Fitting a small binder to PdxT

The site on PdxT, a subunit of bacterial pyridoxal 5'-phosphate synthase, mixes hydrophobic side chains with acids, bases and exposed loop backbone. A binder has to cover the greasy parts without stripping water from polar groups that it cannot then pair. All structures and outcomes here come from computation, not measurement.

Target sequence: MSELPMGILALQGDFELHEQALDRQGVAHVRVRRPEELERVRGLIIPGGESTTMTRLIDKAGLRQPILDFAAAGKPILGTCAGLIMLATRIDEEEGRHGVKPLGLLDVLVRRNGYGRQIDSFVGDVEIVATGERVSGVFIRAPKILGVGDGVEVVVTRDGEPVGVRVGNVTGLAYHPEANGDPAKLAVAIYI

Starting binder, 64 residues: QRRAFDRLPPEDQIIYRVLLHQYRNYQRNYDDDYDGDGDDDDDGDYYLSWLKSALKRLERQMEQ

Structure prediction before any mutation:
Amino acid sequence: MSELPMGILALQGDFELHEQALDRQGVAHVRVRRPEELERVRGLIIPGGESTTMTRLIDKAGLRQPILDFAAAGKPILGTCAGLIMLATRIDEEEGRHGVKPLGLLDVLVRRNGYGRQIDSFVGDVEIVATGERVSGVFIRAPKILGVGDGVEVVVTRDGEPVGVRVGNVTGLAYHPEANGDPAKLAVAIYI
Amino acid sequence: QRRAFDRLPPEDQIIYRVLLHQYRNYQRNYDDDYDGDGDDDDDGDYYLSWLKSALKRLERQMEQ
């Protein structure tokens, strides 16, 4: 029997780079913009972009409750960069006002643009905790994970600090695995 | 163009590609979300301005 494709939330951000990464892995995928499209996918990728805008577009499309139901059904979700922000439970209020209403699926506290004001983007090594493998991570105005709750597994680190976390079927990465690496390398455990 | 792009350091080439996709997709959605209120969606305007500036800096680097 054919497996359902992976869904990529195609509302804004760099969702095409996720498509290219899945193409390189031979993983079937479709764009998700509407609730009924979630019914036809086996997992969901929430790309990076701008989290305030992503919040509004998710709500405008009627996708908030369907995504929560998707997670509750045990289906895998991967959020990258702004996608991690959307999955978090708390946003650090020291950033001032923000229009982000996160989905609350990863018990973490994040700070938007947490890696510096003068150089907002960089490429740096990260370590996959389970294997010790070091790979390049692409950080583009990346959120910083300031705190993790008791049930949260840290799955990727950079210099000992968390940059990737998981709770059950939901995974969040502070960086862009789709940009220069194989996002399926970390996500293989999620999708297979 | 392609030859100018190749003058960027490899990590900047990677960053440029991400920014370009984010810029194009953000620009398309910006007009649909703007409601004229002016005070509740300003984070998006900062992001668009930042994207434009970041892309410009990399594009200037291509020309040097």

Each trial changes the binder and is compared with the baseline, the best design so far.

1. Q: What do R17Q, V18K and N25R do together? A: Predicted binding is greatly reduced. In the baseline's helix 2, Arg17 hydrogen-bonds to target Gln20, Val18 rests against target Asp14, Leu17 and Ile140, and Asn25 bonds to target Glu16 and the Gly13 backbone. The variant has no reliable placement, but burying lysine's charge is one plausible cost.

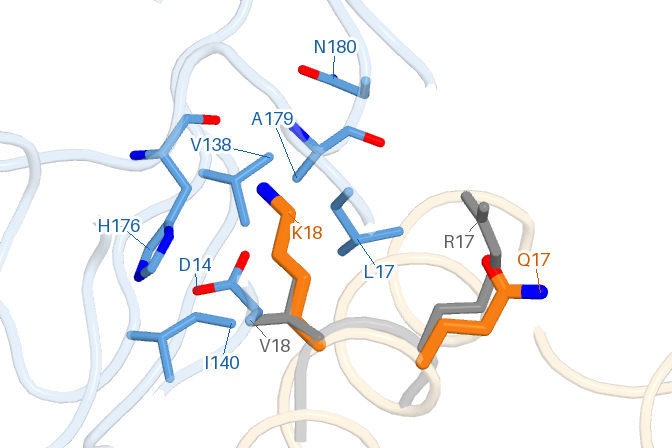
V18K and R17Q overlaid on the earlier pose near target Asp14, Leu17 and Ile140, with old side chains gray, new ones orange and target residues blue. These views use one predicted model apiece and draw its polar contacts as dashes; the description keeps to bonds found in a majority of the models.

2. Q: How do E11D and L19D fare? A: Predicted affinity is far lower. In helix 2, Glu11 normally lies against target Val123 and Leu19 grazes target Ile140. The variant's position is uncertain, though a new acid beside isoleucine may be costly to strip of water.

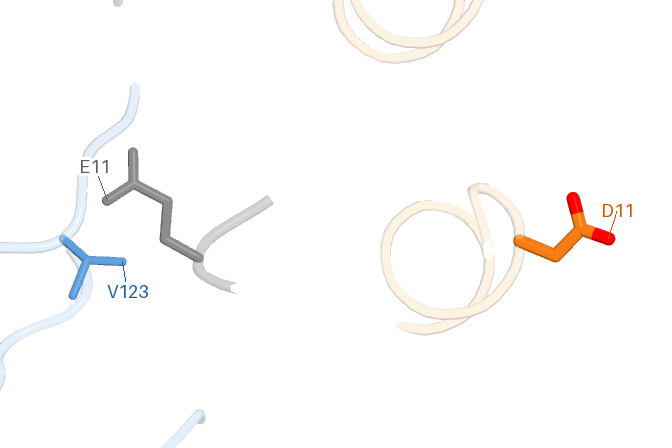
E11D overlaid on the earlier pose beside target Val123.

3. Q: What follows from Y26K with Y47M? A: Predicted binding is sharply reduced. The baseline's Tyr26 covers target Glu50 and Thr53, while Tyr47, in helix 3, covers target Gly49 and Glu50. No dependable pose emerges; flexible chains may be poor substitutes for these flat rings.

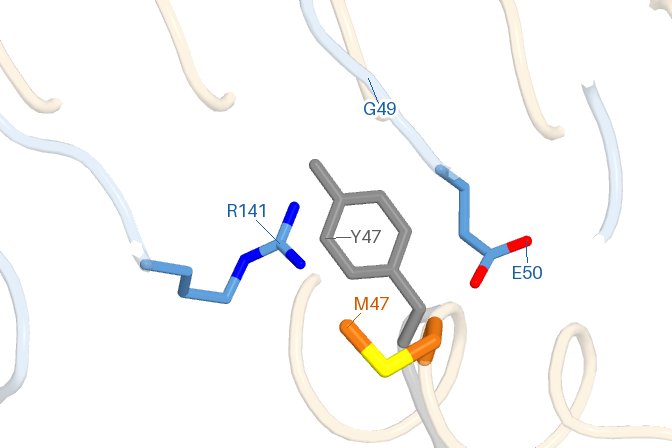
Y47M with target Gly49, Glu50 and Arg141.

4. Q: What about I15D and V18T? A: Predicted affinity is much lower. The baseline's Ile15 meets target Ser121, Phe122 and Ile140, the last shared with Val18. The new contacts are unknown, but both changes put polar groups against a largely hydrophobic patch, which probably hurts.

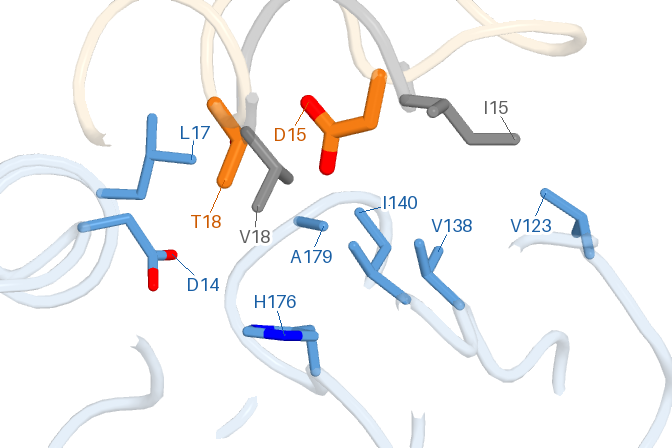
V18T and I15D overlaid on the earlier pose near target Leu17, Val123 and Ile140.

5. Q: What comes of E11D, Q22V and Y47I? A: Predicted binding is reduced. Binder Asp11 still reaches target Val123, and Ile47 trades target Gly49 for Arg141. Val22 occupies glutamine's place by the target's glycine loops but cannot keep its hydrogen bond to target Asp14, a likely contributor.

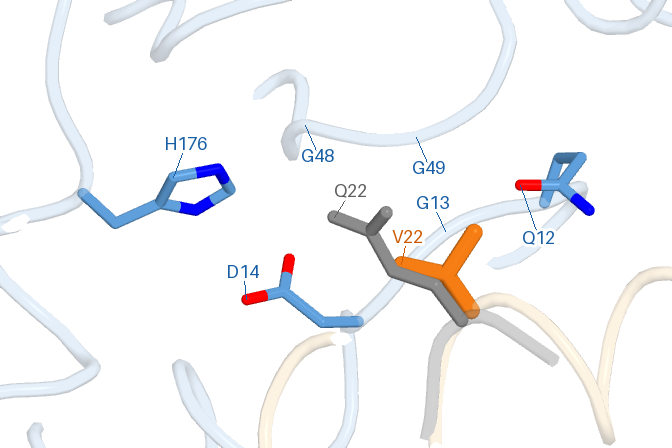
Q22V among target Gly13, Asp14 and Gly49.

6. Q: How does R17Y combine with V18H? A: Predicted affinity is far lower. Binder Tyr17 keeps the bond to target Gln20, and His18 adds bonds to target Asp14 and His176. However, binder Gln22 loses its own bond to Asp14, suggesting that the larger ring disturbs its neighbours.

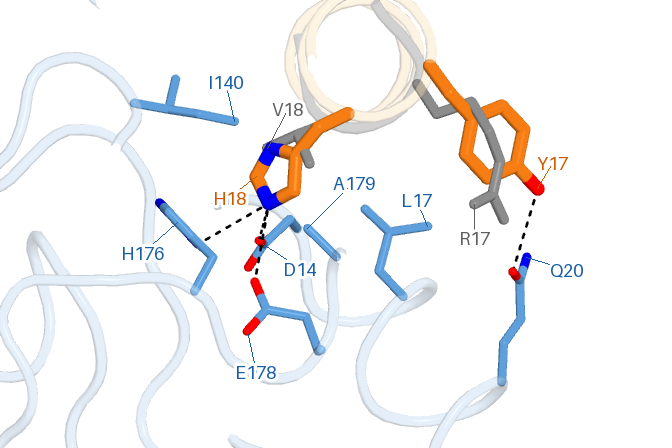
V18H and R17Y with target Asp14, Leu17, Gln20 and His176.

7. Q: What is the effect of D33L, D43E and Y47L? A: Predicted binding is reduced. Binder Leu33 touches target Leu57 in place of a salt bridge to Arg56. Glu43, in helix 3, loses the bridge to target Arg112 and sits near the like-charged target Glu50. Leu47 no longer covers target Gly49. Any of these could contribute.

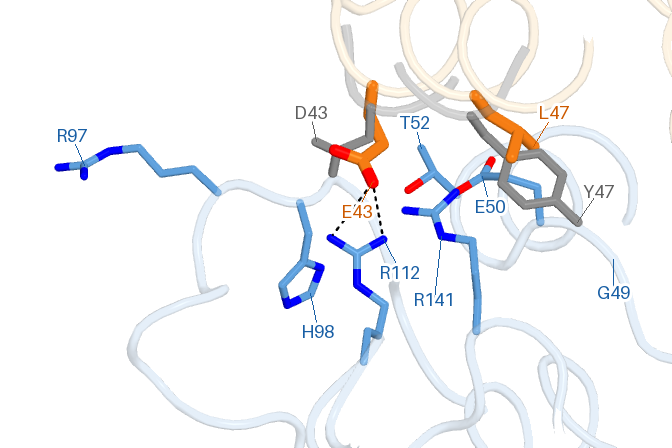
D43E and Y47L with target Gly49, Glu50, Thr52 and Arg112.

8. Q: What happens with R17Y and R28Y? A: Predicted affinity is lower. Binder Tyr17 again bonds to target Gln20 and touches Leu17, while Tyr28 gives up arginine's faint contact with target Phe15. Binder Asp33 also loses its bridge to target Arg56, but the cause of the decline is unclear.

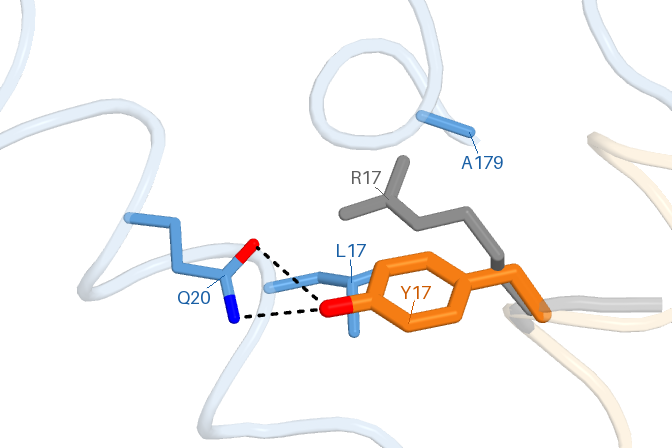
R17Y beside target Leu17, Gln20 and Ala179.

9. Q: How do E11F and D33N fare? A: Predicted binding is greatly reduced, and the binder cannot be placed reliably. A bulky ring replaces the glutamate by target Val123, and an amide removes the charge that pairs with target Arg56. Their effects cannot be separated.

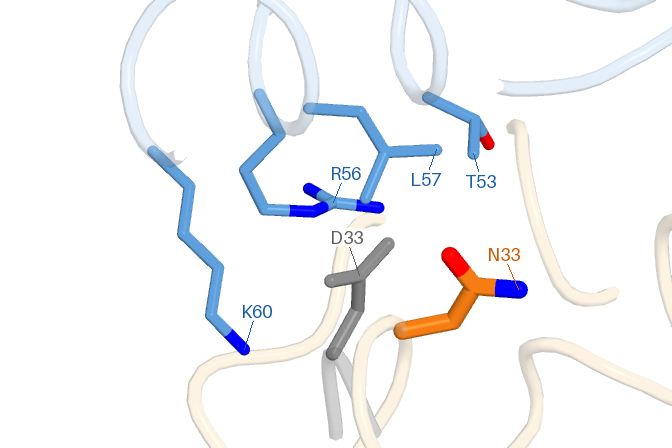
D33N near target Thr53, Arg56, Leu57 and Lys60.

10. Q: What do H21N, Y47L and W50H do? A: Predicted affinity is much lower. Binder Asn21 retains histidine's bond to target Glu16, but Leu47 leaves target Gly49. In helix 3, Trp50 bonds to target Asp120 and spans Ile140 and Arg141, whereas His50 reaches only Arg141. Losing that broad aromatic cover probably matters.

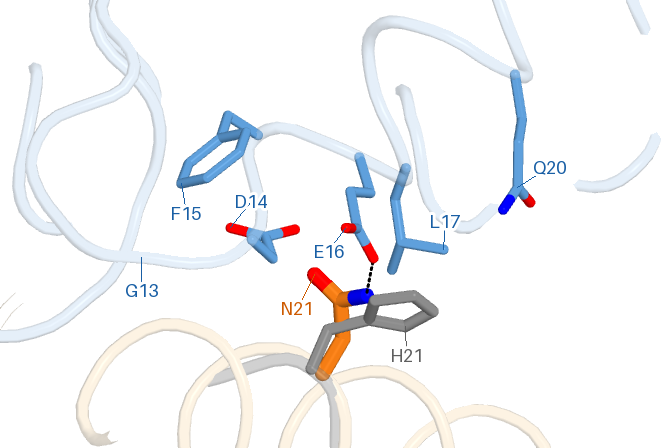
H21N with target Asp14, Glu16 and Leu17.

11. Q: What about E11F with D33Q? A: Predicted binding is again heavily reduced, with no trustworthy pose. Glutamine, like asparagine, cannot form a salt bridge with target Arg56. Phenylalanine beside target Val123 is common to trials 9 and 11, so it is a suspect, though never tested alone.

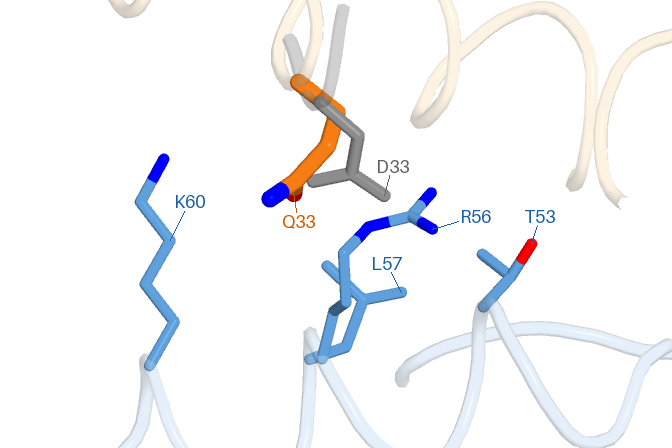
D33Q near target Thr53, Arg56, Leu57 and Lys60.

12. Q: What follows from I14A, N29A and Y46A? A: Predicted binding is improved, and all three enter the baseline. Binder Ala14 leaves target Val138, keeps Ala179 and gains Asn180. Ala29 gives up a bond to the target's Leu11 backbone, and Ala46 grazes target Arg141. Binder Arg17 now bonds to the Ala179 backbone and Val18 touches that residue too, suggesting that smaller side chains let helix 2 settle closer.

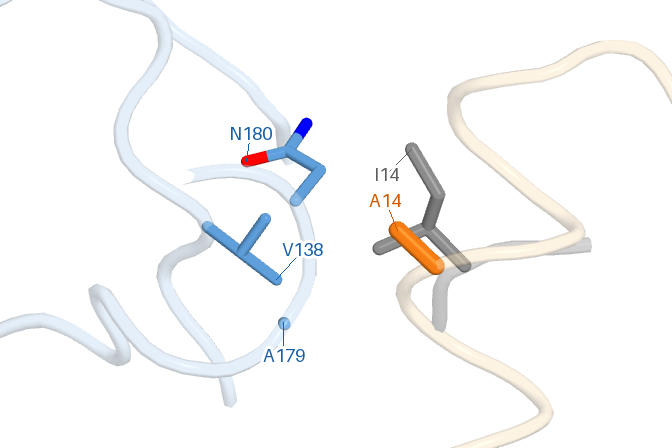
I14A with target Val138, Ala179 and Asn180.

13. Q: How do L19V and D41T compare with this baseline? A: Predicted binding is essentially unchanged, so neither is kept. Binder Val19 skims target Ile140 as leucine does, and Thr41, in the loop, loses a faint contact with target Thr52. Both positions appear peripheral here.

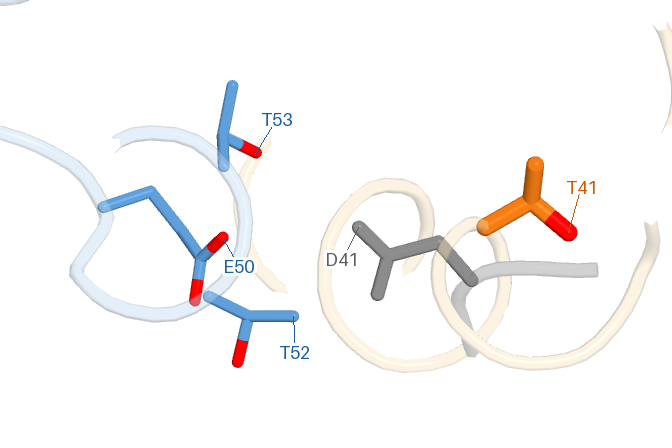
D41T near target Glu50, Thr52 and Thr53.

14. Q: What comes of P9S and H21R? A: Predicted affinity is about the same, and the baseline stands. Binder loop position 9 has no lasting target contact either way. Arg21 stays against target Asp14 and Glu16 but loses Leu17 and the Glu16 hydrogen bond; attraction to those acids may compensate.

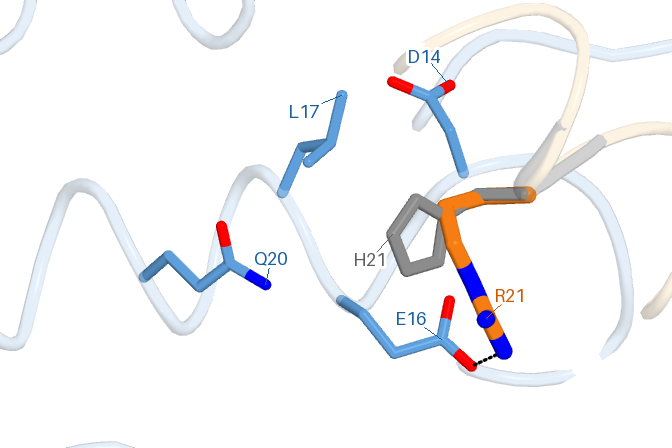
H21R with target Asp14, Glu16 and Leu17.

15. Q: What do I15T and D33W do? A: Predicted binding hardly moves, and neither is retained. Binder Thr15 holds target Ile140 but lets go of Ser121 and Val123. Trp33 touches target Leu57, as aspartate does in this baseline, and adds contact and a backbone bond with Lys60. Loss and gain may cancel.

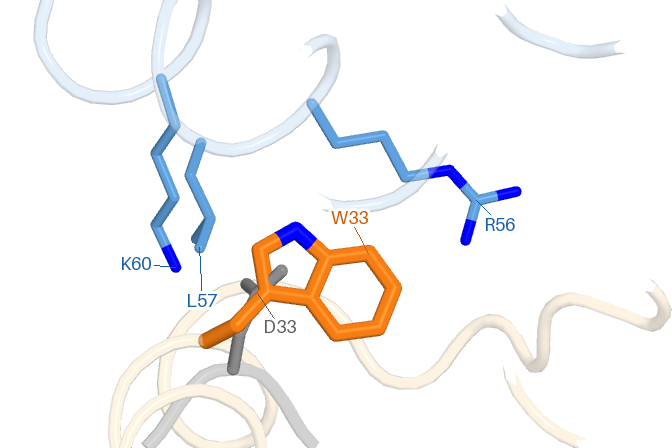
D33W with target Arg56, Leu57 and Lys60.

16. Q: What is the effect of H21K and D43Q? A: Predicted binding is effectively unchanged, leaving the baseline in place. Binder Lys21 keeps histidine's neighbours without bonding to target Glu16. Gln43 exchanges the salt bridge with target Arg112 for hydrogen bonds to it, Thr52 and the Arg97 backbone. It also removes a like charge near target Glu50, so the trade may be even.

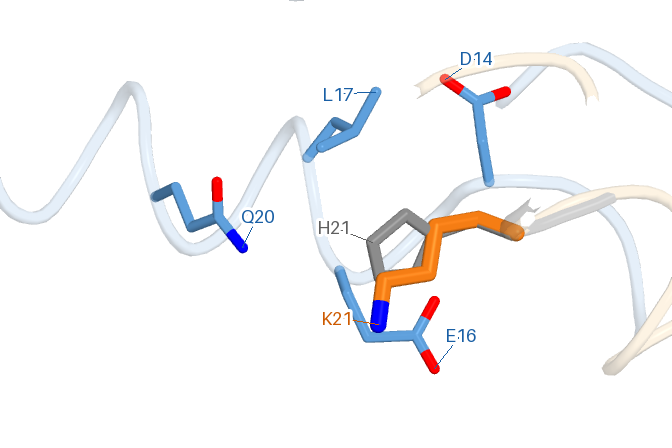
H21K with target Asp14, Glu16 and Leu17.

17. Q: How do Y26L and D41N fare? A: Predicted affinity is higher, and both are carried forward. Binder Leu26 keeps tyrosine's contact with target Thr53 and adds Gln12. Asn41 bonds to Thr53 and lies against target Arg56, whereas aspartate only brushes Thr52. Binder Asp40 gains a backbone bond to Arg56, so a better seated loop may help.

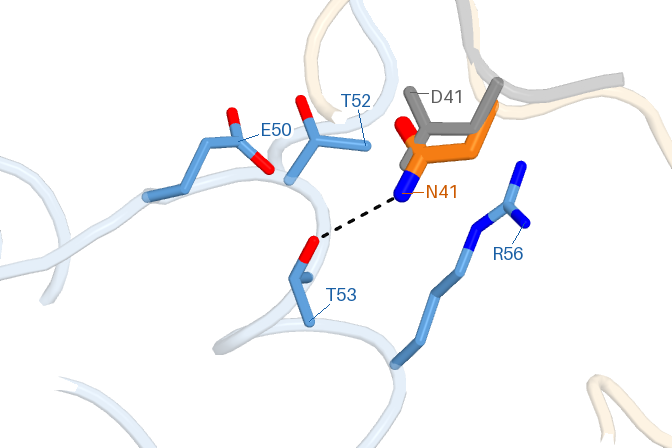
D41N with target Thr52, Thr53 and Arg56.

18. Q: What happens with D33A and D42R? A: Predicted binding is improved, and both are kept. Binder Ala33 stays against target Leu57, while its backbone bond moves from Lys60 to Arg56. Position 42 makes no lasting target contact before or after. Binder Tyr34 now bonds to target Thr53 and Asp35 bridges to Lys60, although Asp40 and Asn41 lose their recent gains. The benefit may come from this loop rearrangement.

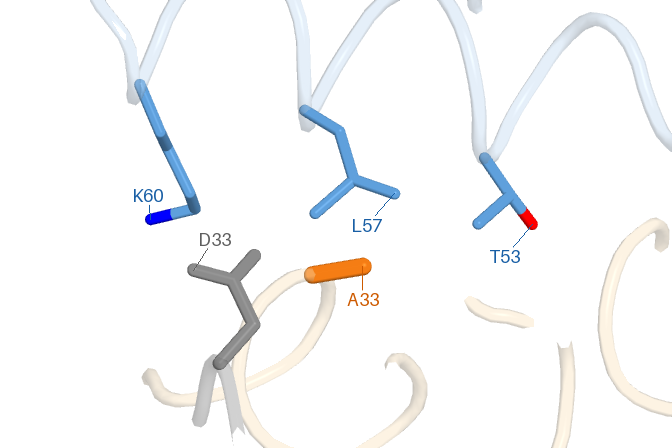
D33A near target Thr53, Leu57 and Lys60, with the old binder overlaid on the new pose.

The best design carries I14A, Y26L, N29A, D33A, D41N, D42R and Y46A. Its modelled interface is confident, and its predicted affinity is far higher than at the start.

Final sequence: QRRAFDRLPPEDQAIYRVLLHQYRNLQRAYDDAYDGDGDDNRDGDAYLSWLKSALKRLERQMEQ

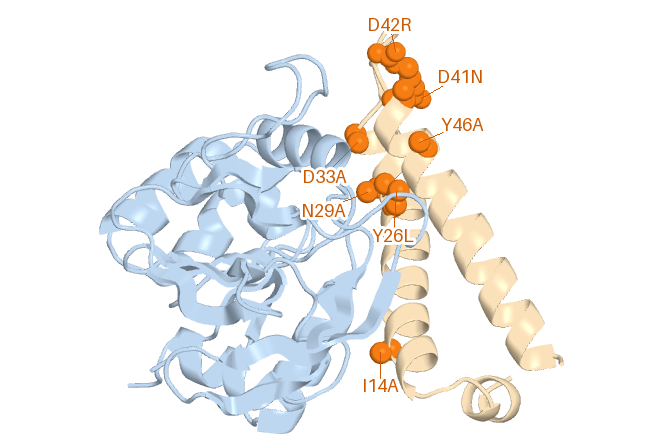
The final complex, with the target pale blue, the binder pale orange and side chains that differ from the start as orange spheres.

What does this target want? Changes came in groups, so lessons about single positions are inferences. The predictions favor hydrophobic cover around target Ile140 from binder Ile15, a compact Val18 and a broad Trp50, with Tyr47 over target Gly49 and Glu50. They favor hydrogen-bonding Gln22 and Asn25 along target Gly13 to Glu16, and Arg17 reaching target Gln20 and Ala179. Binder position 21 accepts histidine, arginine or lysine beside the target's acids, and position 43 accepts aspartate or glutamine by target Arg112.

The predictions also favor alanine at binder positions 14, 29, 33 and 46, leucine at 26, and loop acids facing target Arg56 and Lys60. They argue against acids at 15 or 19, polar or bulky residues at 18, lysine at 26, phenylalanine at 11, and giving up the large rings at 47 and 50.